# Reading a Helical Surface: Grease, Charge and a Two-Helix Binder

A helical protein surface poses a mixed chemical problem. Leucine, isoleucine, valine and alanine form greasy patches that reward close, water-excluding contact, while acidic, basic and amide side chains between them want partners of matching charge or polarity. A binder must satisfy both demands at once. The target here is a DUF3144 domain-containing protein from Gammaproteobacteria, and the binder is a 63-residue miniprotein with two helices and a leading loop. Everything below, structures and outcomes alike, comes from computation; no assay has tested any of it.

Target sequence: MTDKPNRDEQILNMVDQFVAVANRLKDEGNHTDLVNTAFMLASAQYATFLAVGNTGYLKESGVRKVAKAYEQNLQLLQNLKKAQHNPEGKD

Starting binder sequence: QSVFNLDAPDSEILEAQMRLYLRIAERNFIKELKENGGKNREKLERKFERSVRGVIEAYLKLQ

Co-folded model of the target and the binder:
Amino acid sequence: MTDKPNRDEQILNMVDQFVAVANRLKDEGNHTDLVNTAFMLASAQYATFLAVGNTGYLKESGVRKVAKAYEQNLQLLQNLKKAQHNPEGKD
Amino acid sequence: QSVFNLDAPDSEILEAQMRLYLRIAERNFIKELKENGGKNREKLERKFERSVRGVIEAYLKLQ
Repeated sequence: MTDKPNRDEQILNMVDQFVAVANRLKDEGNHTDLVNTAFMLASAQYATFLAVGNTGYLKESGVRKVAKAYEQNLQLLQNLKKAQHNPEGKD
Repeated sequence: QSVFNLDAPDSEILEAQMRLYLRIAERNFIKELKENGGKNREKLERKFERSVRGVIEAYLKLQ
């Protein structure tokens, strides 16, 4: 079994922190579509910084790789949600 | 090692995402058990098992 649960848990704890900030912004009166737009811009800026730093930019192949990773993330999430709602099962 | 690294193969990134979603499913199960005071354990266990299967099926389709 993997002996690195600490890194994954660290990531999920950071996800909780980001969502908490988003929820606070929403509670301050910002609609969720506005908050989500800010999320998407921030994520794109940070992914670019991670890959090429402050002084670079992603080439087209890099843009596509980042976009593919996000699309796959979103697809995994939808399948998790579909299974949790169990629309086809009778359990 | 890196979850989101342009130098990593797409398969490594996808596998890491799948692993994170399996942990999310586990966290959801634990949270629901606590919220129900430990009741409905068999139903929540089946929901958890279905969630794990859903994540794995999505992972296999995306490979």

In the starting model, the binder's loop lays F4 and L6 against the target's V66 and K65. Its first helix carries D10 beside the target's K65 and K68, Y21 beside N73, L76 and L77, and L20, I24 and R27 near L12. Its second helix adds V55 against L80 and L62 against Q72, Q75 and L76. Each round below changes the parent, the best design so far by prediction.

## 1. R19K

The replacement is R19K, on the binder's first helix. It appears to have almost no effect on predicted binding to the target, and the parent stays as it is. R19 lies against the target's D8 and forms a salt bridge with it; K19 makes no lasting contact. Lysine keeps the positive charge, yet the pairing disappears from the model, so this salt bridge is probably not essential.

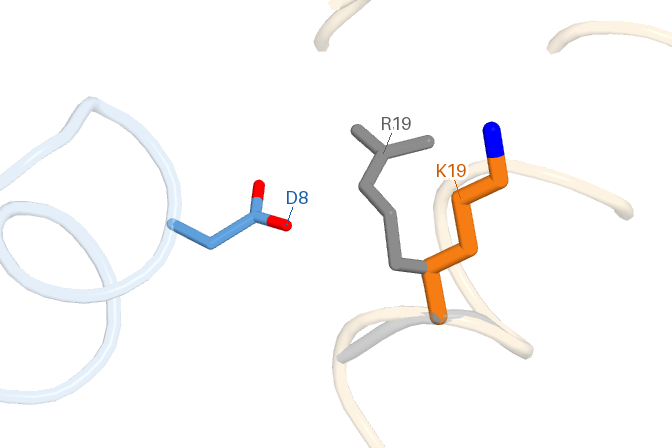
Close-up of R19K near the target's D8, with the old side chain in gray, the new one in orange and the target's residue in blue. The close-ups each come from a single predicted structure, whose polar contacts are dashed; the text follows the consensus of the predictions, so the two can differ.

## 2. F4Y and L20F

Two replacements come together: F4Y in the loop and L20F on the first helix. With both applied, predicted binding is presumably reduced, and the parent is kept. F4 sits on the target's V66 and A69, whereas Y4 has only a marginal contact with N73. F20 still covers I11 and L12 but loses D8. Tyrosine's added polar group may suit the greasy patch under residue 4 less well, though the pair leaves the blame unassigned.

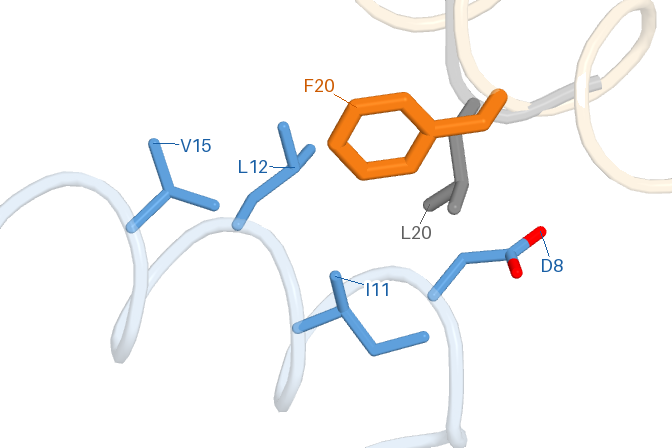
Close-up of L20F beside the target's D8, I11, L12 and V15.

## 3. D10N and R46Y

This round pairs D10N, at the start of the first helix, with R46Y, near the start of the second. Together they likely make the binder neither tighter nor looser than the parent in the computed ranking, so neither is carried forward. D10 forms salt bridges with the target's K65 and K68; N10 instead hydrogen-bonds to Q72. R46 has no stable partner, while Y46 rests on P87 and E88. Asparagine has no charge to offer the lysines, but the new contacts may compensate.

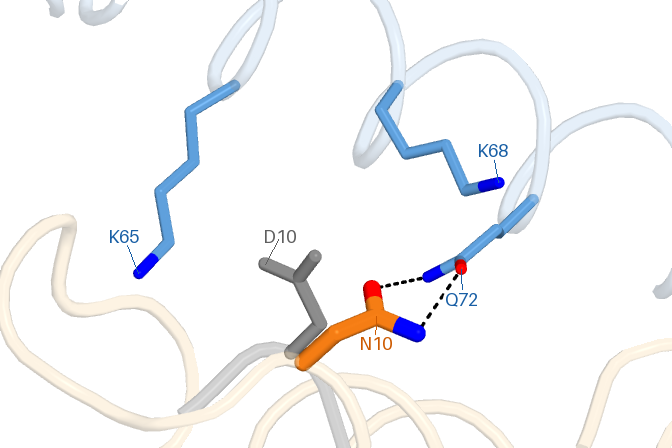
Close-up of D10N near the target's K65, K68 and Q72.

## 4. R23P

R23P puts a proline within the first helix. The verdict is reduced predicted binding, and the parent is unchanged. R23 lies along the target's D8 and L12, and P23 scarcely reaches either. Neighbors suffer too: R19 loses its contacts with D8, and L20 loses L12. Proline fits poorly inside a helix, which may explain why the losses extend beyond the replaced residue.

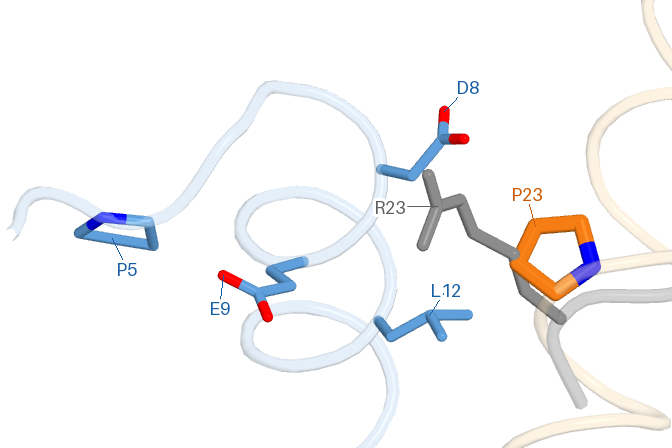
Close-up of R23P near the target's P5, D8, E9 and L12.

## 5. A8G and I24P

A8G, in the loop, is combined with I24P, on the first helix. The comment to attach is that the pair seems to hurt modelled binding badly, and the parent remains. A8 gives a backbone hydrogen bond to the target's K65, and I24 covers L12. With both replacements, the model no longer settles on a trustworthy placement, so no new contacts can be read from it. A proline inside the helix is a plausible cause, but this round cannot separate it from the glycine.

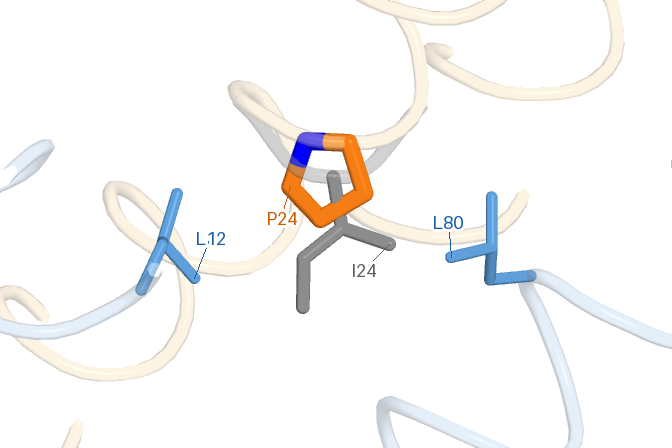
Close-up of I24P near the target's L12 and L80.

## 6. A8D and R50I

Here A8D, in the loop, accompanies R50I, on the second helix. Bottom line: predicted binding is essentially unaffected, and the parent stays. D8 of the binder keeps the backbone hydrogen bond to the target's K65, as expected for a bond that does not use the side chain. I50 retains R50's contact with A83 and adds P87, both nonpolar neighbors that can accept a greasy side chain. Contact between the binder's R19 and the target's D8 is reduced.

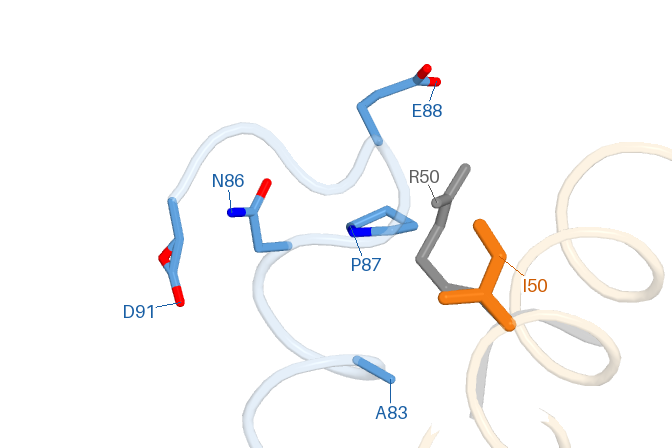
Close-up of R50I near the target's A83, N86, P87, E88 and D91.

## 7. N28D and G54A

The replacements are N28D, at the far end of the first helix, and G54A, on the second. Together they appear to improve predicted binding to the target, so both enter the parent. N28 hardly meets the target's Q84, while D28 hydrogen-bonds to it. A54 keeps the same slight contacts with N79 and A83 that G54 has. Elsewhere, V3 gains R7, but R19, R27 and R50 each lose a contact. The new polar pairing at Q84 may help, though the pair does not show which replacement matters.

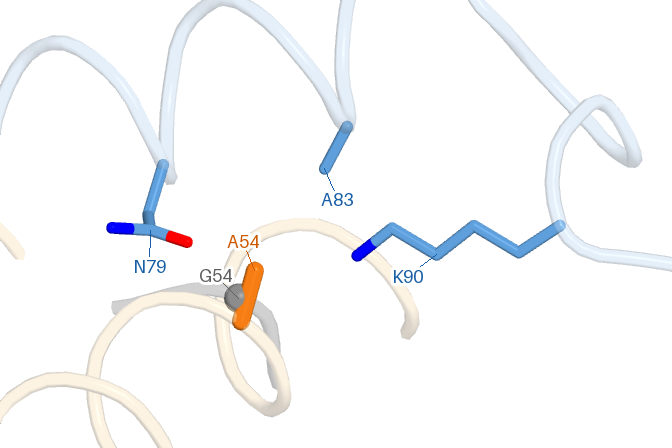
Close-up of G54A near the target's N79, A83 and K90.

## 8. R50N and A58P

R50N and A58P both fall on the second helix. With them applied, predicted binding is presumably reduced, and the parent carrying D28 and A54 is kept. R50 now lies against the target's P87; N50 hydrogen-bonds to that residue's backbone instead. A58 touches N79, and P58 shifts to L76. Farther away, V3 loses R7, L6 loses its backbone hydrogen bond to K65, and R27 loses L12. A helix-disrupting proline could account for such spread, but its effect is not isolated.

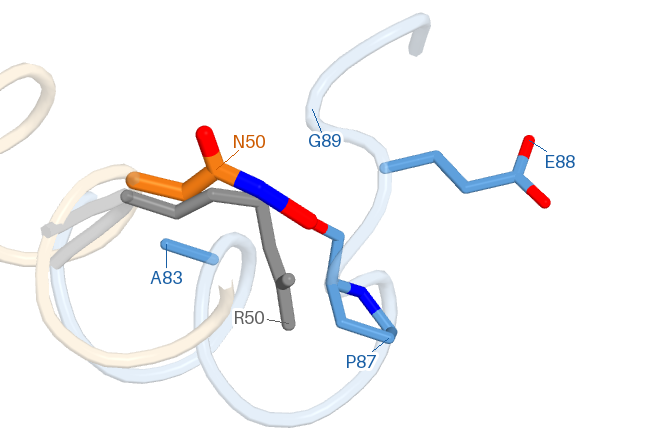
Close-up of R50N near the target's A83, P87, E88 and G89.

## 9. F48Y

F48Y also lies on the second helix. It likely leaves the binder neither tighter nor looser than the parent, by prediction, and is not carried forward. Neither F48 nor Y48 has a stable contact with the target. The two aromatic side chains are similar in size, and the added hydroxyl finds no partner across the interface, which fits the flat result.

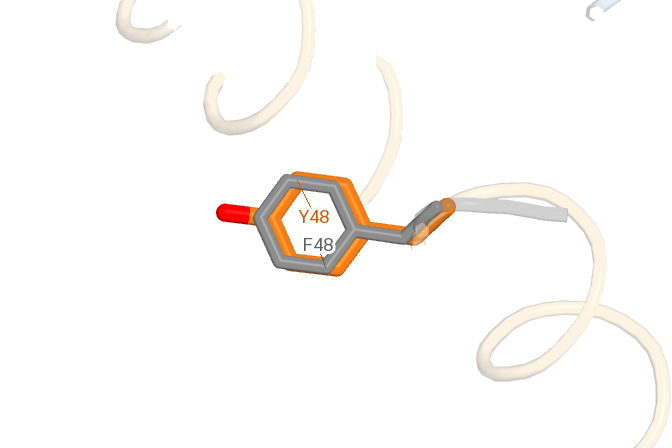
Close-up of F48Y, with no target residue close enough to be drawn.

## 10. A16G

A16G trims a methyl group from the first helix. The verdict is improved predicted binding, and G16 joins D28 and A54 in the parent. Neither A16 nor G16 has a stable contact with the target, so the contacts do not explain the gain.

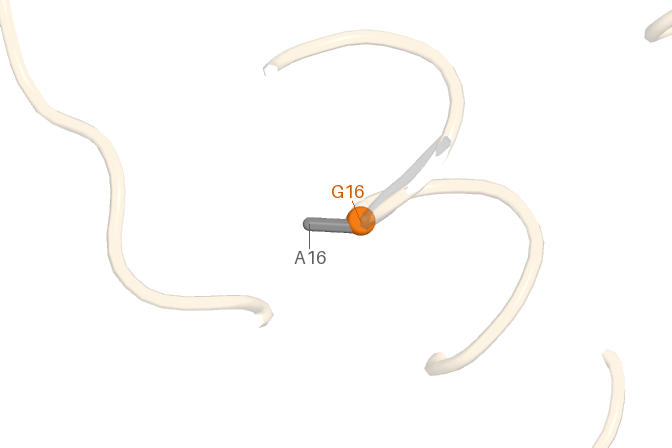
Close-up of A16G, with no target residue close enough to be drawn.

## 11. S2K and I13T

S2K, in the loop, is paired with I13T, on the first helix. The comment here is that the pair seems to hurt predicted binding severely, and the parent is retained. S2 hydrogen-bonds to the target's D8 and I13 lies against K65; K2 and T13 keep no stable contact. The loop also loses V3 on R7 and F4 on L50 and A69, although Q17 and A58 pick up contacts. Threonine is smaller and more polar than isoleucine, which may weaken its packing, but the lysine may share the blame.

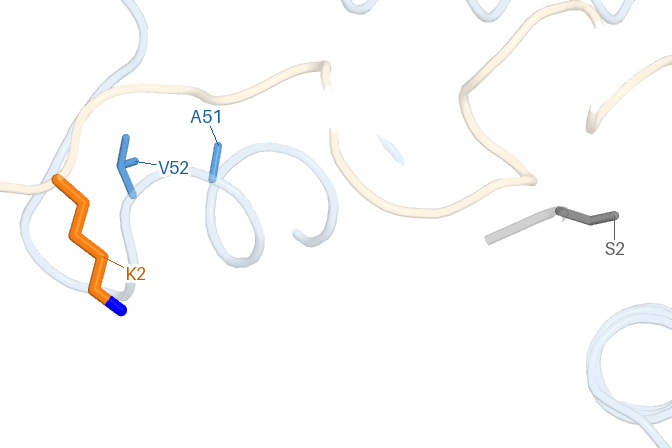
Close-up of S2K near the target's A51 and V52, with the old binder laid onto the new pose.

## 12. P9V and L62F

P9V sits at the end of the loop and L62F near the end of the second helix. Bottom line: much poorer predicted binding, with the parent unchanged. V9 touches the target's K65 as lightly as P9 does. L62 covers Q72, Q75 and L76, while F62 gives up Q72. F4 also loses V66, and L6 loses L50. The bulkier aromatic ring may fit less well where leucine sits, but the pair cannot settle the point.

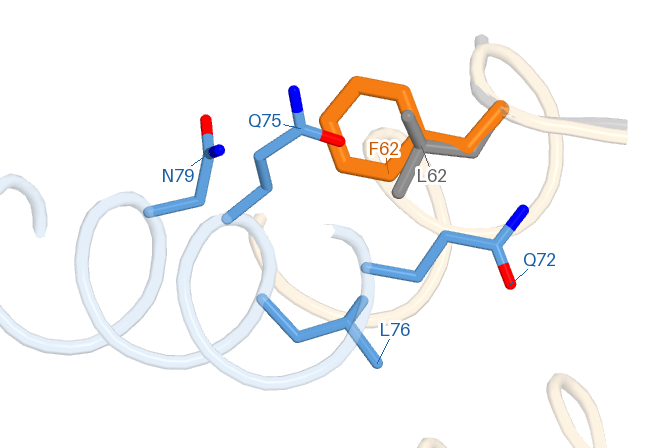
Close-up of L62F near the target's Q72, Q75, L76 and N79.

## 13. Q17S

Q17S shortens a polar side chain on the first helix. It appears to have no real effect on predicted binding to the target, and the parent stays. Q17 hydrogen-bonds to the backbone of the target's A69 and lies against N73; S17 hydrogen-bonds to N73 instead. Serine is smaller but still polar, which may be enough here.

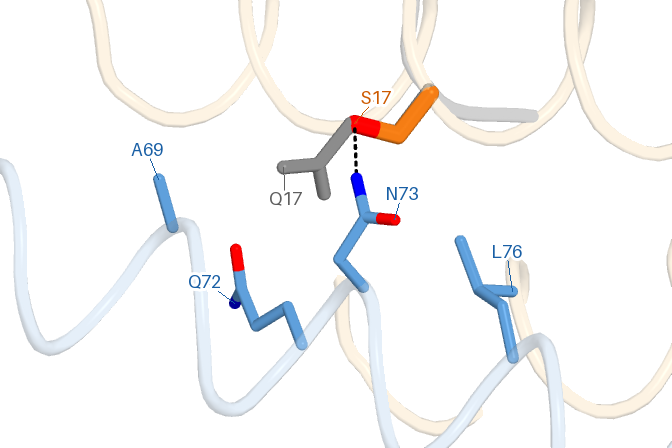
Close-up of Q17S near the target's A69, Q72, N73 and L76.

## 14. Q17V

Q17V tests the same position with a greasy side chain. With it applied, predicted binding is presumably reduced, and the parent is kept. V17 touches the target's N73 and L76 but loses the hydrogen bond to A69's backbone. Y21 also loses its hydrogen bond to N73's backbone. Valine's side chain cannot hydrogen-bond, a likely disadvantage beside N73 that serine does not share.

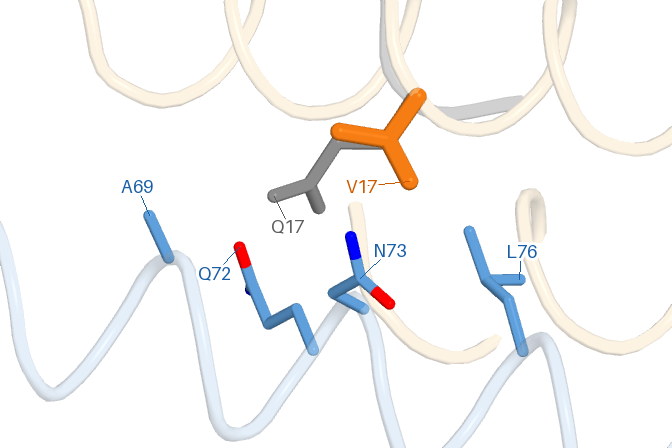
Close-up of Q17V near the target's A69, Q72, N73 and L76.

## 15. V3G and A8G

V3G and A8G both fall in the loop. Together they likely make a looser binder than the parent, by prediction, and neither is adopted. V3 lies against the target's R7, while G3 only grazes R7 and I11. G8 preserves A8's backbone hydrogen bond to K65. S2 trades its hydrogen bond to D8 for contact with R7, and F4 loses L50 and V66. Glycine has no side chain with which to replace valine's packing, a plausible but unisolated cause.

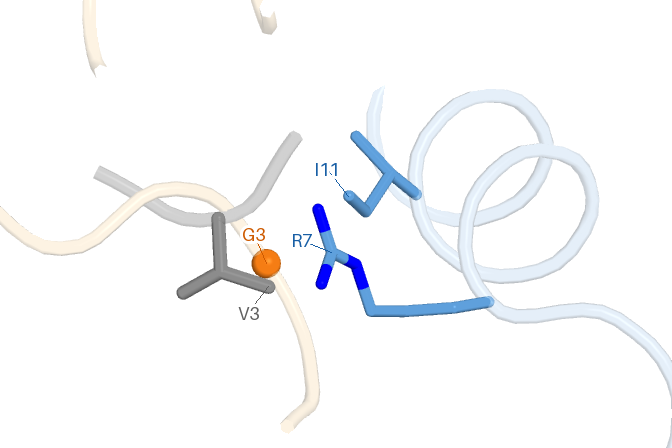
Close-up of V3G near the target's R7 and I11.

## 16. D10Q and R27H

D10Q and R27H change two charged positions on the first helix. The verdict is strongly reduced predicted binding, and the parent stands. D10 forms salt bridges with the target's K65 and K68; Q10 hydrogen-bonds to Q72. R27 covers L12 and pairs with D16, whereas H27 hydrogen-bonds to E9. The loop loses contacts with D8, R7 and L50. Weakened charge pairing is a reasonable suspect, but the two positions are not separated.

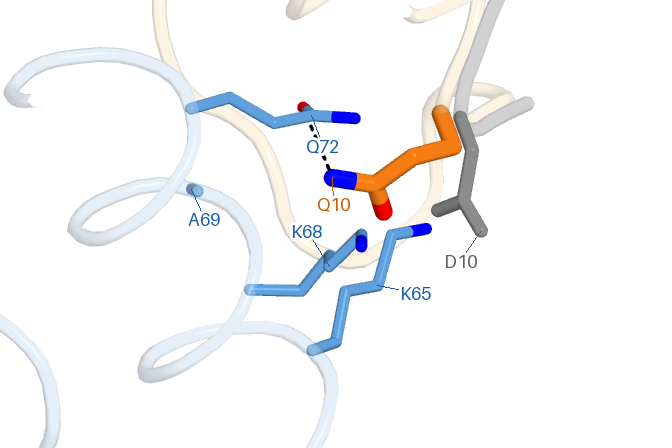
Close-up of D10Q near the target's K65, K68, A69 and Q72.

## The best design

The best design by prediction is the parent from round 10, carrying N28D, G54A and A16G. It ranks far ahead of the starting binder, and its modelled interface is confident.

Best binder sequence: QSVFNLDAPDSEILEGQMRLYLRIAERDFIKELKENGGKNREKLERKFERSVRAVIEAYLKLQ

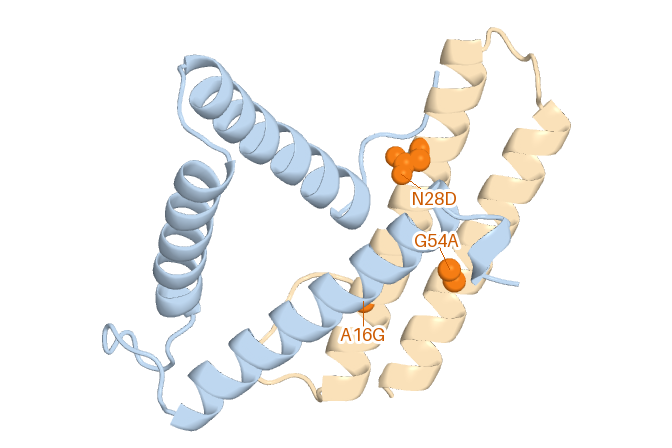
The whole complex, with the target in pale blue, the binder in pale orange and the side chains that differ from the start as orange spheres.

## What this target wants from a binder

The predictions favor a greasy loop and a mixed first helix. In the loop, F4 and L6 cover the target's L50 and K65, with F4 also reaching V66 and A69. An aromatic, nonpolar residue at 4 looks preferable to tyrosine, though that evidence comes from a pair. V3 adds contact with R7. At position 8, the backbone supplies the bond to K65, and aspartate is tolerated alongside R50I.

On the first helix, L20 and I24 supply grease for L12, and Y21 joins aromatic contact with hydrogen bonding at N73. Position 17 favors a polar side chain: glutamine and serine rank alike, and valine falls behind. An acid at 10 suits K65 and K68, but asparagine holds level when paired with R46Y, so the charge is not proven essential. R27 matches D16 while covering L12, and D28 offers a polar partner for Q84. R19's salt bridge with D8 seems dispensable.

On the second helix, V55 and L62 meet L80 and L76, and leucine looks safer than phenylalanine at 62, again from paired evidence. Proline within either helix is best avoided: it ranks worse alone at 23 and in both pairs that include it. Finally, the gain from A16G is a reminder that a list of contacts does not capture everything the predictions reward.